User: The target is a DUF7638 domain-containing protein from Flavobacteriaceae, and the starting design is a 65-residue minibinder.

Target: MEYYKEKLYIEKNGKKIFGKKLPVIINNNGYYLSYITIFEDGCIDCWGLKDIDQIKSEITSGKLLQTIPDHVELECSLGTIKSSGFIPEKSNEDFIKEIEDIINELNNRDNRRIVCEKSFKKYLIEPSESNLKSLTDAYHDLPAHQKVIFEYIDEKDPLCNLMNGSEEFTLTYRKSVLKHYFKIELE

Starting design: MKLKELYEKIEENLNDKSKKQLEIPAPKGKNELRLVIDFDSEDYDEEDVDLVAEFLKRQILIFLS

Predicted complex (target, then binder):
């Protein structure tokens, strides 16, 4: 059983406030793999309860990292993690989006992935300029690393291929995607 | 390659306490990128493994973007 799938909670005024852990890197006289706990009321346990603006400040200042920096040693419970080579430029906005999406999940609201998936399904079923606009906006709102919605890590993701122009929006494509990924037969 | 297959491979290797090192090479078509884990602790549990596994999966996705 994965610990990060279990709900954690704190009590406030006799009410349980549920949370979810997110792995992070702490930059404090070295680099350490740790976690923050994000709660449904928007509070975040990051060596004390903090609000989102305090977390944004720690991200901007470089104390709290999403991505391992190039050529550093990262301490963790299992040992040492090293990165050598090219590390893509990290987006602080994408890190903040991850936190926001966890808050939405904890409140049973659609995260960005679900919004994009629903918009894609709607466009496949009812193609229109309005539905395409909604899909395009939702896709580009995703953190860059989450644009692999259908769990392929290569060029086989049907939405990614549509958005980058390598796939044509045909009836055959629509029927295939709806059947295989949404279990829907298009009439 | 499906993401699920990569994740299963990562978890299998992280749970194998006989290993001293794990190397994750760069994805196809990228500049060389390695995540190397030197296993030098014996005092960890399933929660620790889950944290490292989730972190590694996320780093790989970041590199693919």
């Amino acid at each position: 059983m994965e610990y990060y799938k279990e709900k954690l909670y704190i009590e406030k005024n006799g009410k349980k406030i549920f949370g979810k852990k997110l792995p992070v890197i702490i930059n404090n006289n070295g680099y350490y793999l740790s976690y923050i706990t994000i709660f449904e009321d928007g509070c975040i346990d990051c060596w004390g309860l903090k609000d989102i603006d305090q977390i944004k400040s720690e991200i901007t200042s470089g104390k709290l990292l999403q991505t391992i920096p190039d050529h550093v040693e990262l301490e963790c419970s299992l040992g040492t993690i090293k990165s050598s080579g090219f590390i893509p430029e990290k987006s602080n906005e994408d890190f903040i989006k991850e936190i926001e999406d966890i808050i939405n999940e904890l409140n049973n609201r659609d995260n960005r992935r679900i919004v994009c998936e629903k918009s894609f399904k709607k466009y496949l079923i009812e193609p229109s300029e309005s539905n395409l606009k909604s899909l395009t906006d939702a896709y580009h709102d995703l953190p860059a690393h989450q644009k692999v919605i259908f769990e392929y890590i290569d060029e086989k993701d049907p939405l990614c291929n549509l958005m980058n122009g390598s796939e044509e929006f045909t009836l055959t494509y629509r029927k295939s995607v709806l059947k295989h990924y949404f279990k829907i037969e298009l009439e | 390659m499906k993401l699920k297959e990569l994740y299963e491979k990562i978890e299998e290797n992280l749970n194998d306490k006989s290993k001293k090192q794990l190397e994750i090479p760069a994805p196809k078509g990228k500049n060389e990128l390695r995540l190397v884990i030197d296993f030098d602790s014996e005092d960890y549990d399933e929660e620790d493994v889950d944290l490292v596994a989730e972190f590694l999966k996320r780093q790989i996705l970041i590199f693919l973007s």

How does the binder sit on the target?

Expert: Its second strand and the following loop run alongside target residues L78 to S84, joined by backbone hydrogen bonds from binder R34, V36, D38, D40 and S41. Its second helix lays L51, V52 and F55 against a largely hydrophobic target surface that includes P23, I25, L33, L78 and I81. Binder E47 and R58 form salt bridges with target K21 and E98, respectively, and the end of that helix reaches target H145.

All structures and binding effects here are computed, and none has been tested by experiment.

User: What does L61A do, near the end of the binder's second helix?

Expert: Predicted affinity is about the same as for the parent, meaning the best design so far, here the starting one. Alanine still touches target H145, as leucine does, although binder R58 loses its packing against target E98. The larger side chain appears dispensable, but with no gain the parent stays.

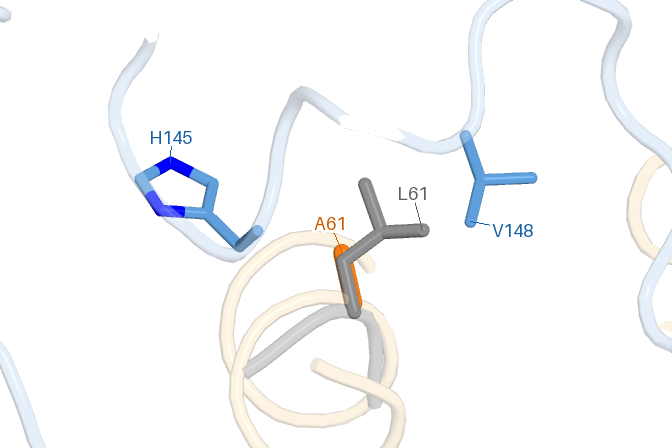
L61A beside target H145 and V148, with the old side chain in gray, the new one in orange and target residues in blue. Each close-up shows one of several predicted models, with close polar atoms joined by dashes; the text goes by what most predictions agree on, which may be fewer bonds.

User: And Q59M, in the same helix?

Expert: This candidate comes out level in the prediction. Glutamine hydrogen-bonds to the backbone of target Q66 and I68, whereas methionine rests against target T67. Elsewhere, some contacts appear, such as binder F55 with target I68, and others vanish, including binder S41's backbone bond to target L78. Gains and losses may cancel.

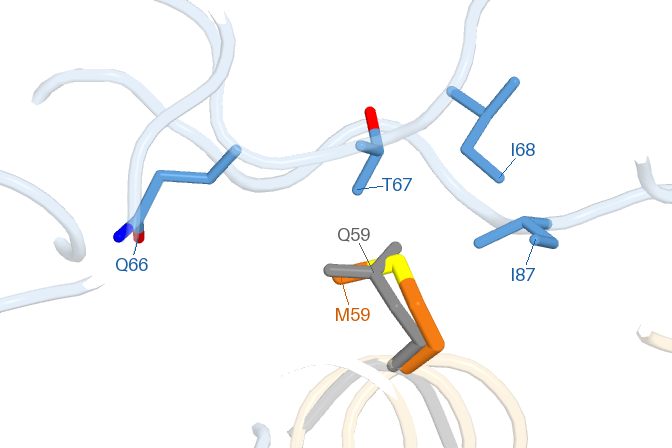
Q59M with target Q66, T67, I68 and I87.

User: What about Y7F, in the binder's first helix?

Expert: It is predicted to bind better and becomes the parent. Neither tyrosine nor phenylalanine has a lasting contact with the target, so the contacts do not explain the gain. Removing the hydroxyl might suit the binder's own packing.

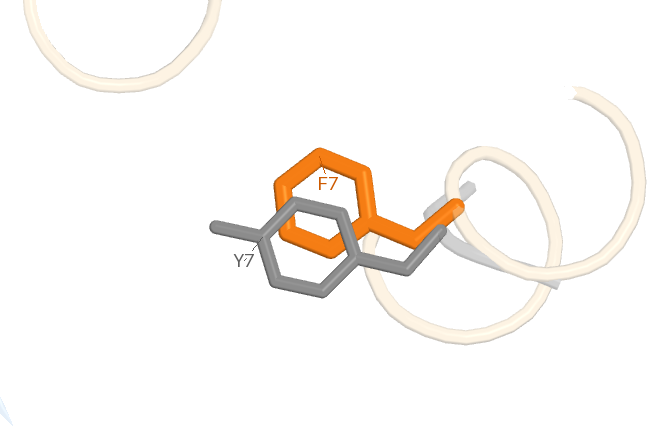
Y7F, with no target residue near enough to be drawn.

User: How does L14M fare, further along that helix?

Expert: Predicted affinity is essentially unchanged, so the mutation is not kept. Leucine only grazes target L78, while the longer, more flexible methionine settles against it. That closer contact brings no evident benefit.

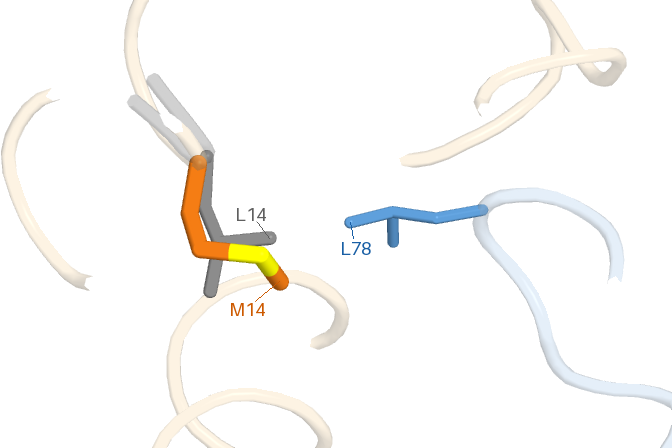
L14M next to target L78.

User: And L14A at the same position?

Expert: Predicted affinity decreases, and leucine stays. Alanine also has only marginal contact with target L78, but binder V49 now loses its contact with that residue. Since methionine is tolerated, a sizeable hydrophobic side chain here may support the binder's surface around target L78.

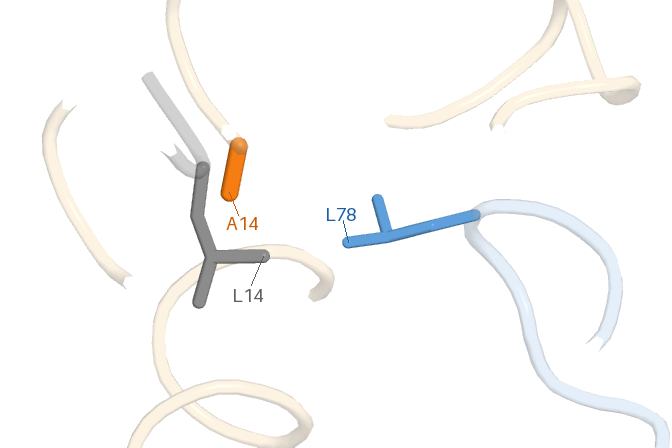
L14A next to target L78.

User: What happens with N31T, in the binder's second strand?

Expert: The candidate and the parent are predicted to bind about equally well. Neither asparagine nor threonine engages the target consistently, and although threonine generally suits strands, it offers no reason to change the parent.

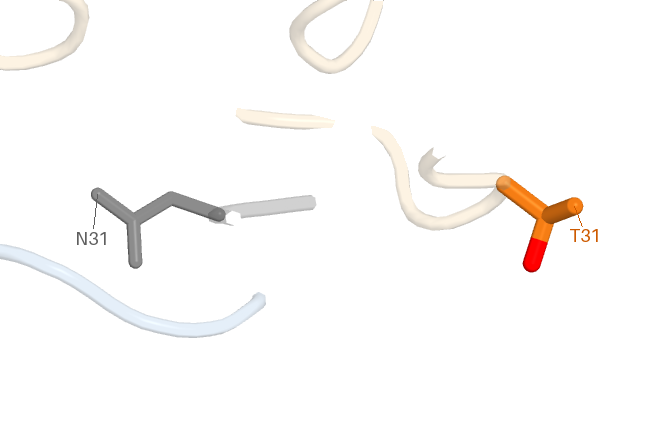
N31T, with the old binder overlaid on the new pose and no target residue close enough to show.

User: What does F39T do, further along the strand?

Expert: It makes little difference to predicted affinity. Phenylalanine lies against target L78, which the smaller threonine hardly reaches. Binder D40 and S41 also lose hydrogen bonds to target T80 and S77, respectively, while binder L33 gains contact with target F86. The ring seems unnecessary, though it remains in the parent.

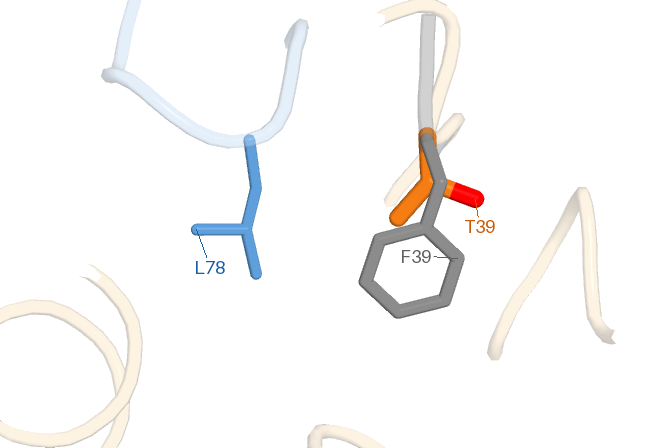
F39T beside target L78.

User: And its neighbour, D38N?

Expert: The prediction is level again, leaving the parent as it is. Neutral asparagine gives up the salt bridge to target K82 but keeps the backbone hydrogen bond with target T80. This suggests that the charge pair adds little, as is common for salt bridges exposed to water.

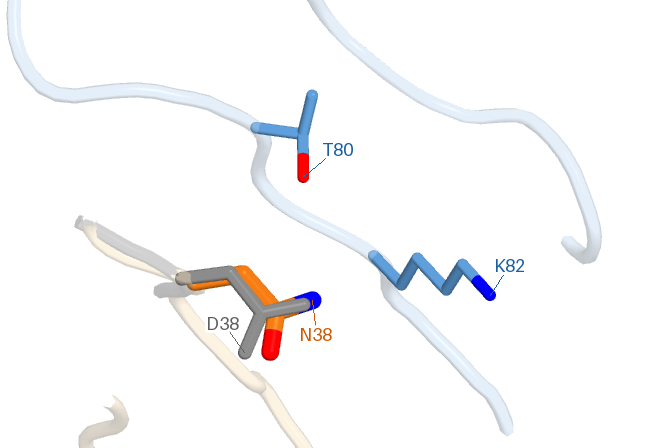
D38N with target T80 and K82.

User: How about D40E, in the loop after that strand?

Expert: Predicted affinity holds steady, and the mutation is not carried forward. Like aspartate, glutamate makes a backbone bond with target L78, touches target G79 and hydrogen-bonds to target T80. A longer side chain with the same charge appears to do the same job.

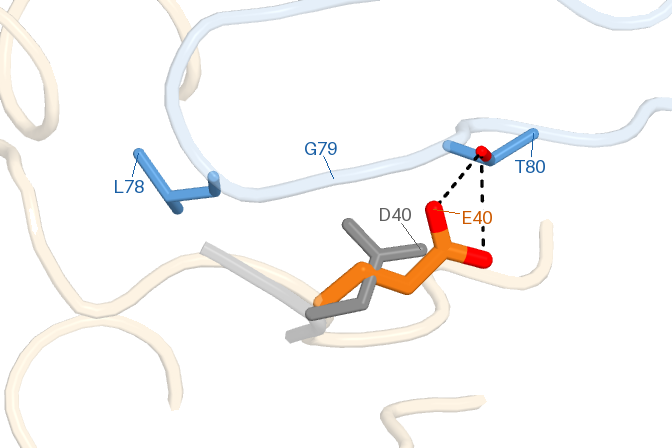
D40E with target L78, G79 and T80.

User: What does F55Y do, in the middle of the binder's second helix?

Expert: It comes out behind in the prediction, so phenylalanine stays. That ring sits among target P23, I25, L33, L74 and I81, and tyrosine keeps these contacts except for P23. A likely cost is placing a hydroxyl in hydrophobic surroundings, where it sheds water without gaining a hydrogen bond to the target.

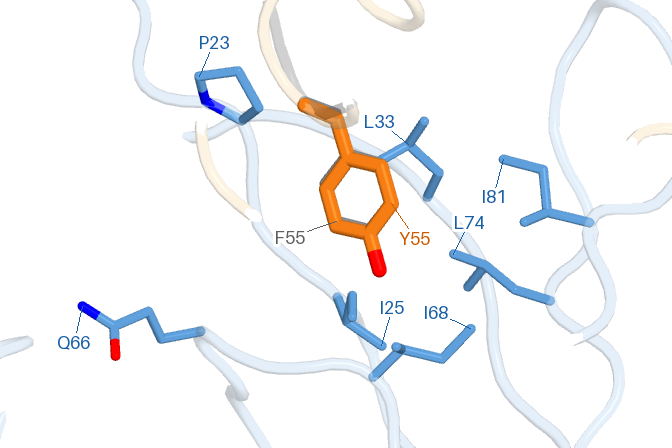
F55Y among target P23, I25, L33, Q66, I68, L74 and I81.

User: And S41T, back in the binder's loop?

Expert: It is predicted to bind about as well as the parent, which is retained. Threonine still touches target L78 but lacks serine's hydrogen bonds to the backbone of target S77 and L78. The salt bridge from binder E47 to target K21 also disappears. The contacts do not show why these losses are tolerated.

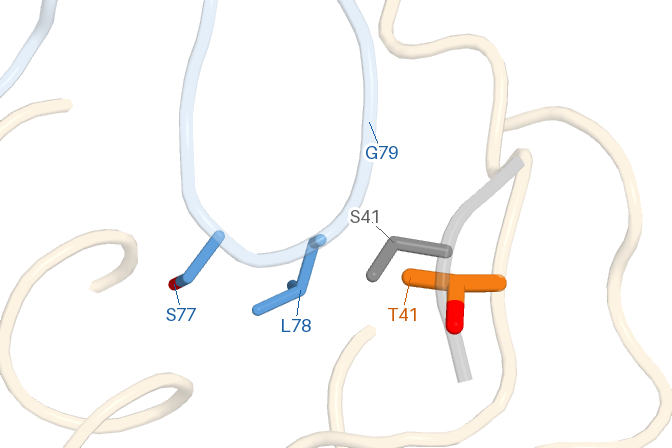
S41T with target S77, L78 and G79.

User: What about L51K, in the second helix?

Expert: There is no appreciable change in predicted affinity, and leucine remains. It contacts target P23 and Y35, while lysine keeps only P23, plausibly through the hydrocarbon part of its side chain. New contacts may compensate: binder L56 meets target I81, and binder L61 meets target V148 and I149.

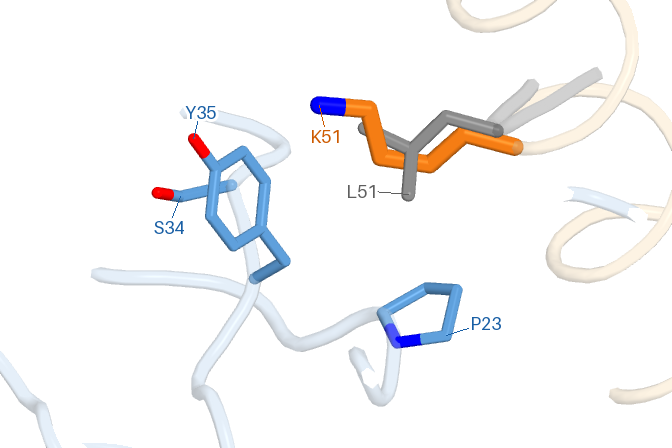
L51K with target P23, S34 and Y35.

User: And V52F, one residue along?

Expert: Predicted affinity is lower, so the mutation is dropped. Valine fits against target C76 and L78, and phenylalanine additionally reaches target L33 and I81. However, binder V49 loses contact with target L78, and binder L51 shifts from target P23 toward K21. The ring may be too bulky for the helix to sit as before.

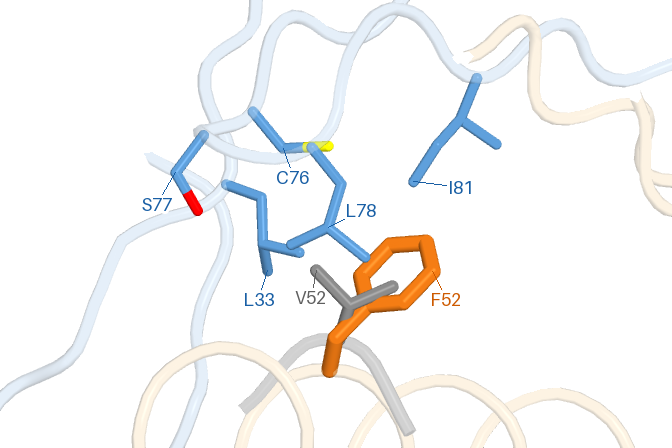
V52F among target L33, C76, S77, L78 and I81.

User: How does I62F fare, near the end of that helix?

Expert: This candidate comes out ahead in the prediction and becomes the parent, carrying Y7F with it. Phenylalanine keeps isoleucine's contacts with target Q66, K90 and H145 and adds T67. Its backbone and binder S65 both gain hydrogen bonds to target K90, while binder R58 trades a hydrogen bond to target P23 for packing. This site seems to have room for a ring, which may seat the helix end more snugly.

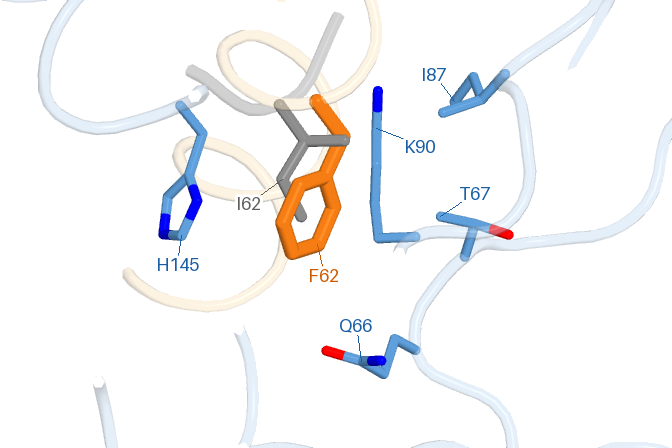
I62F among target Q66, T67, I87, K90 and H145.

User: What about D40T, in the binder's loop?

Expert: Predicted affinity increases, and D40T joins Y7F and I62F in the parent. Threonine keeps the backbone bond with target L78 but loses aspartate's contacts with target G79 and T80, and binder D38 loses its salt bridge to target K82. The contacts therefore do not explain the gain. Since glutamate makes no difference, removing the charge or placing a beta-branched residue at the strand's end may be what helps.

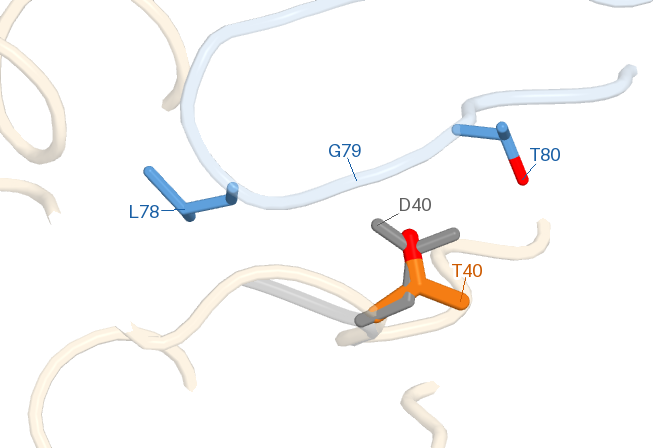
D40T with target L78, G79 and T80.

User: What does V36Y do, in the second strand?

Expert: It is predicted to bind worse, so valine stays. Tyrosine preserves the backbone bond with target K82 and adds packing against target K82 and S84, but binder I37 loses contact with target I81. The added contacts apparently do not repay the cost of accommodating tyrosine.

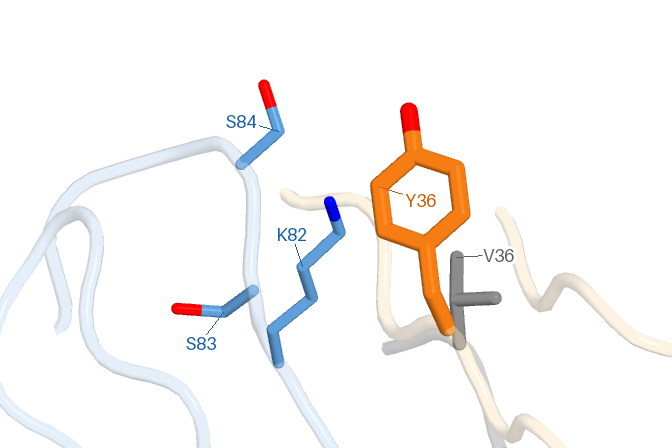
V36Y with target K82, S83 and S84.

User: And V36F?

Expert: It ties with the parent in the prediction and is not adopted. Phenylalanine keeps the backbone bond and leans on target K82, without tyrosine's contact to target S84. Binder I37 again loses target I81, so that loss alone cannot explain the tyrosine result. The hydroxyl is the likelier cause.

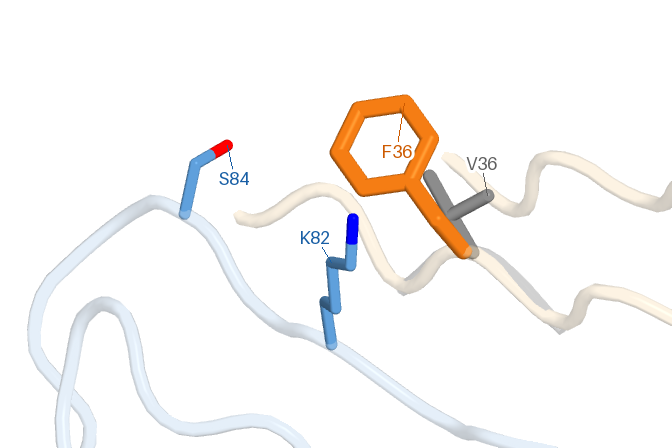
V36F with target K82 and S84.

User: Which design is best overall?

Expert: The one carrying Y7F, D40T and I62F. It is predicted to bind far better than the starting design, and its interface is modelled with confidence.

Final design: MKLKELFEKIEENLNDKSKKQLEIPAPKGKNELRLVIDFTSEDYDEEDVDLVAEFLKRQILFFLS

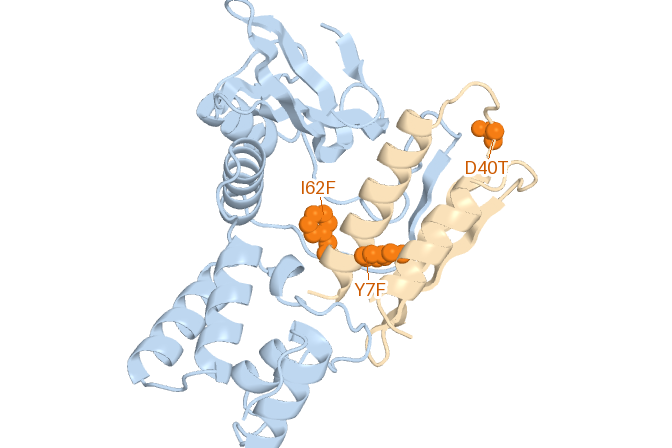
The whole final complex, with the target in pale blue, the binder in pale orange and the side chains of Y7F, D40T and I62F as orange spheres.

User: What does this target want from a binder?

Expert: The predictions favor a strand and loop that pair with target L78 to S84 through the backbone of binder positions 34, 36, 38 and 40. Acidic side chains seem unnecessary there: asparagine matches aspartate at 38, and threonine is preferred at 40. Position 36 accepts valine or phenylalanine.

They also favor a helix with hydrophobic side chains sized to each site. That means a compact valine at binder position 52 against target C76 and L78, phenylalanine at 55 in the patch around target I25, L33 and I81, and phenylalanine at 62 near target Q66, T67, K90 and H145. Binder positions 39, 41, 51, 59 and 61 each tolerate the replacement tried. In the binder's first helix, phenylalanine is preferred at 7, and leucine or methionine serves at 14.

The predictions argue against tyrosine at binder positions 36 and 55, a bulky ring at 52 and alanine at 14. Extra contacts alone are an unreliable guide, since both V52F and V36Y touch more of the target yet lower the predicted affinity.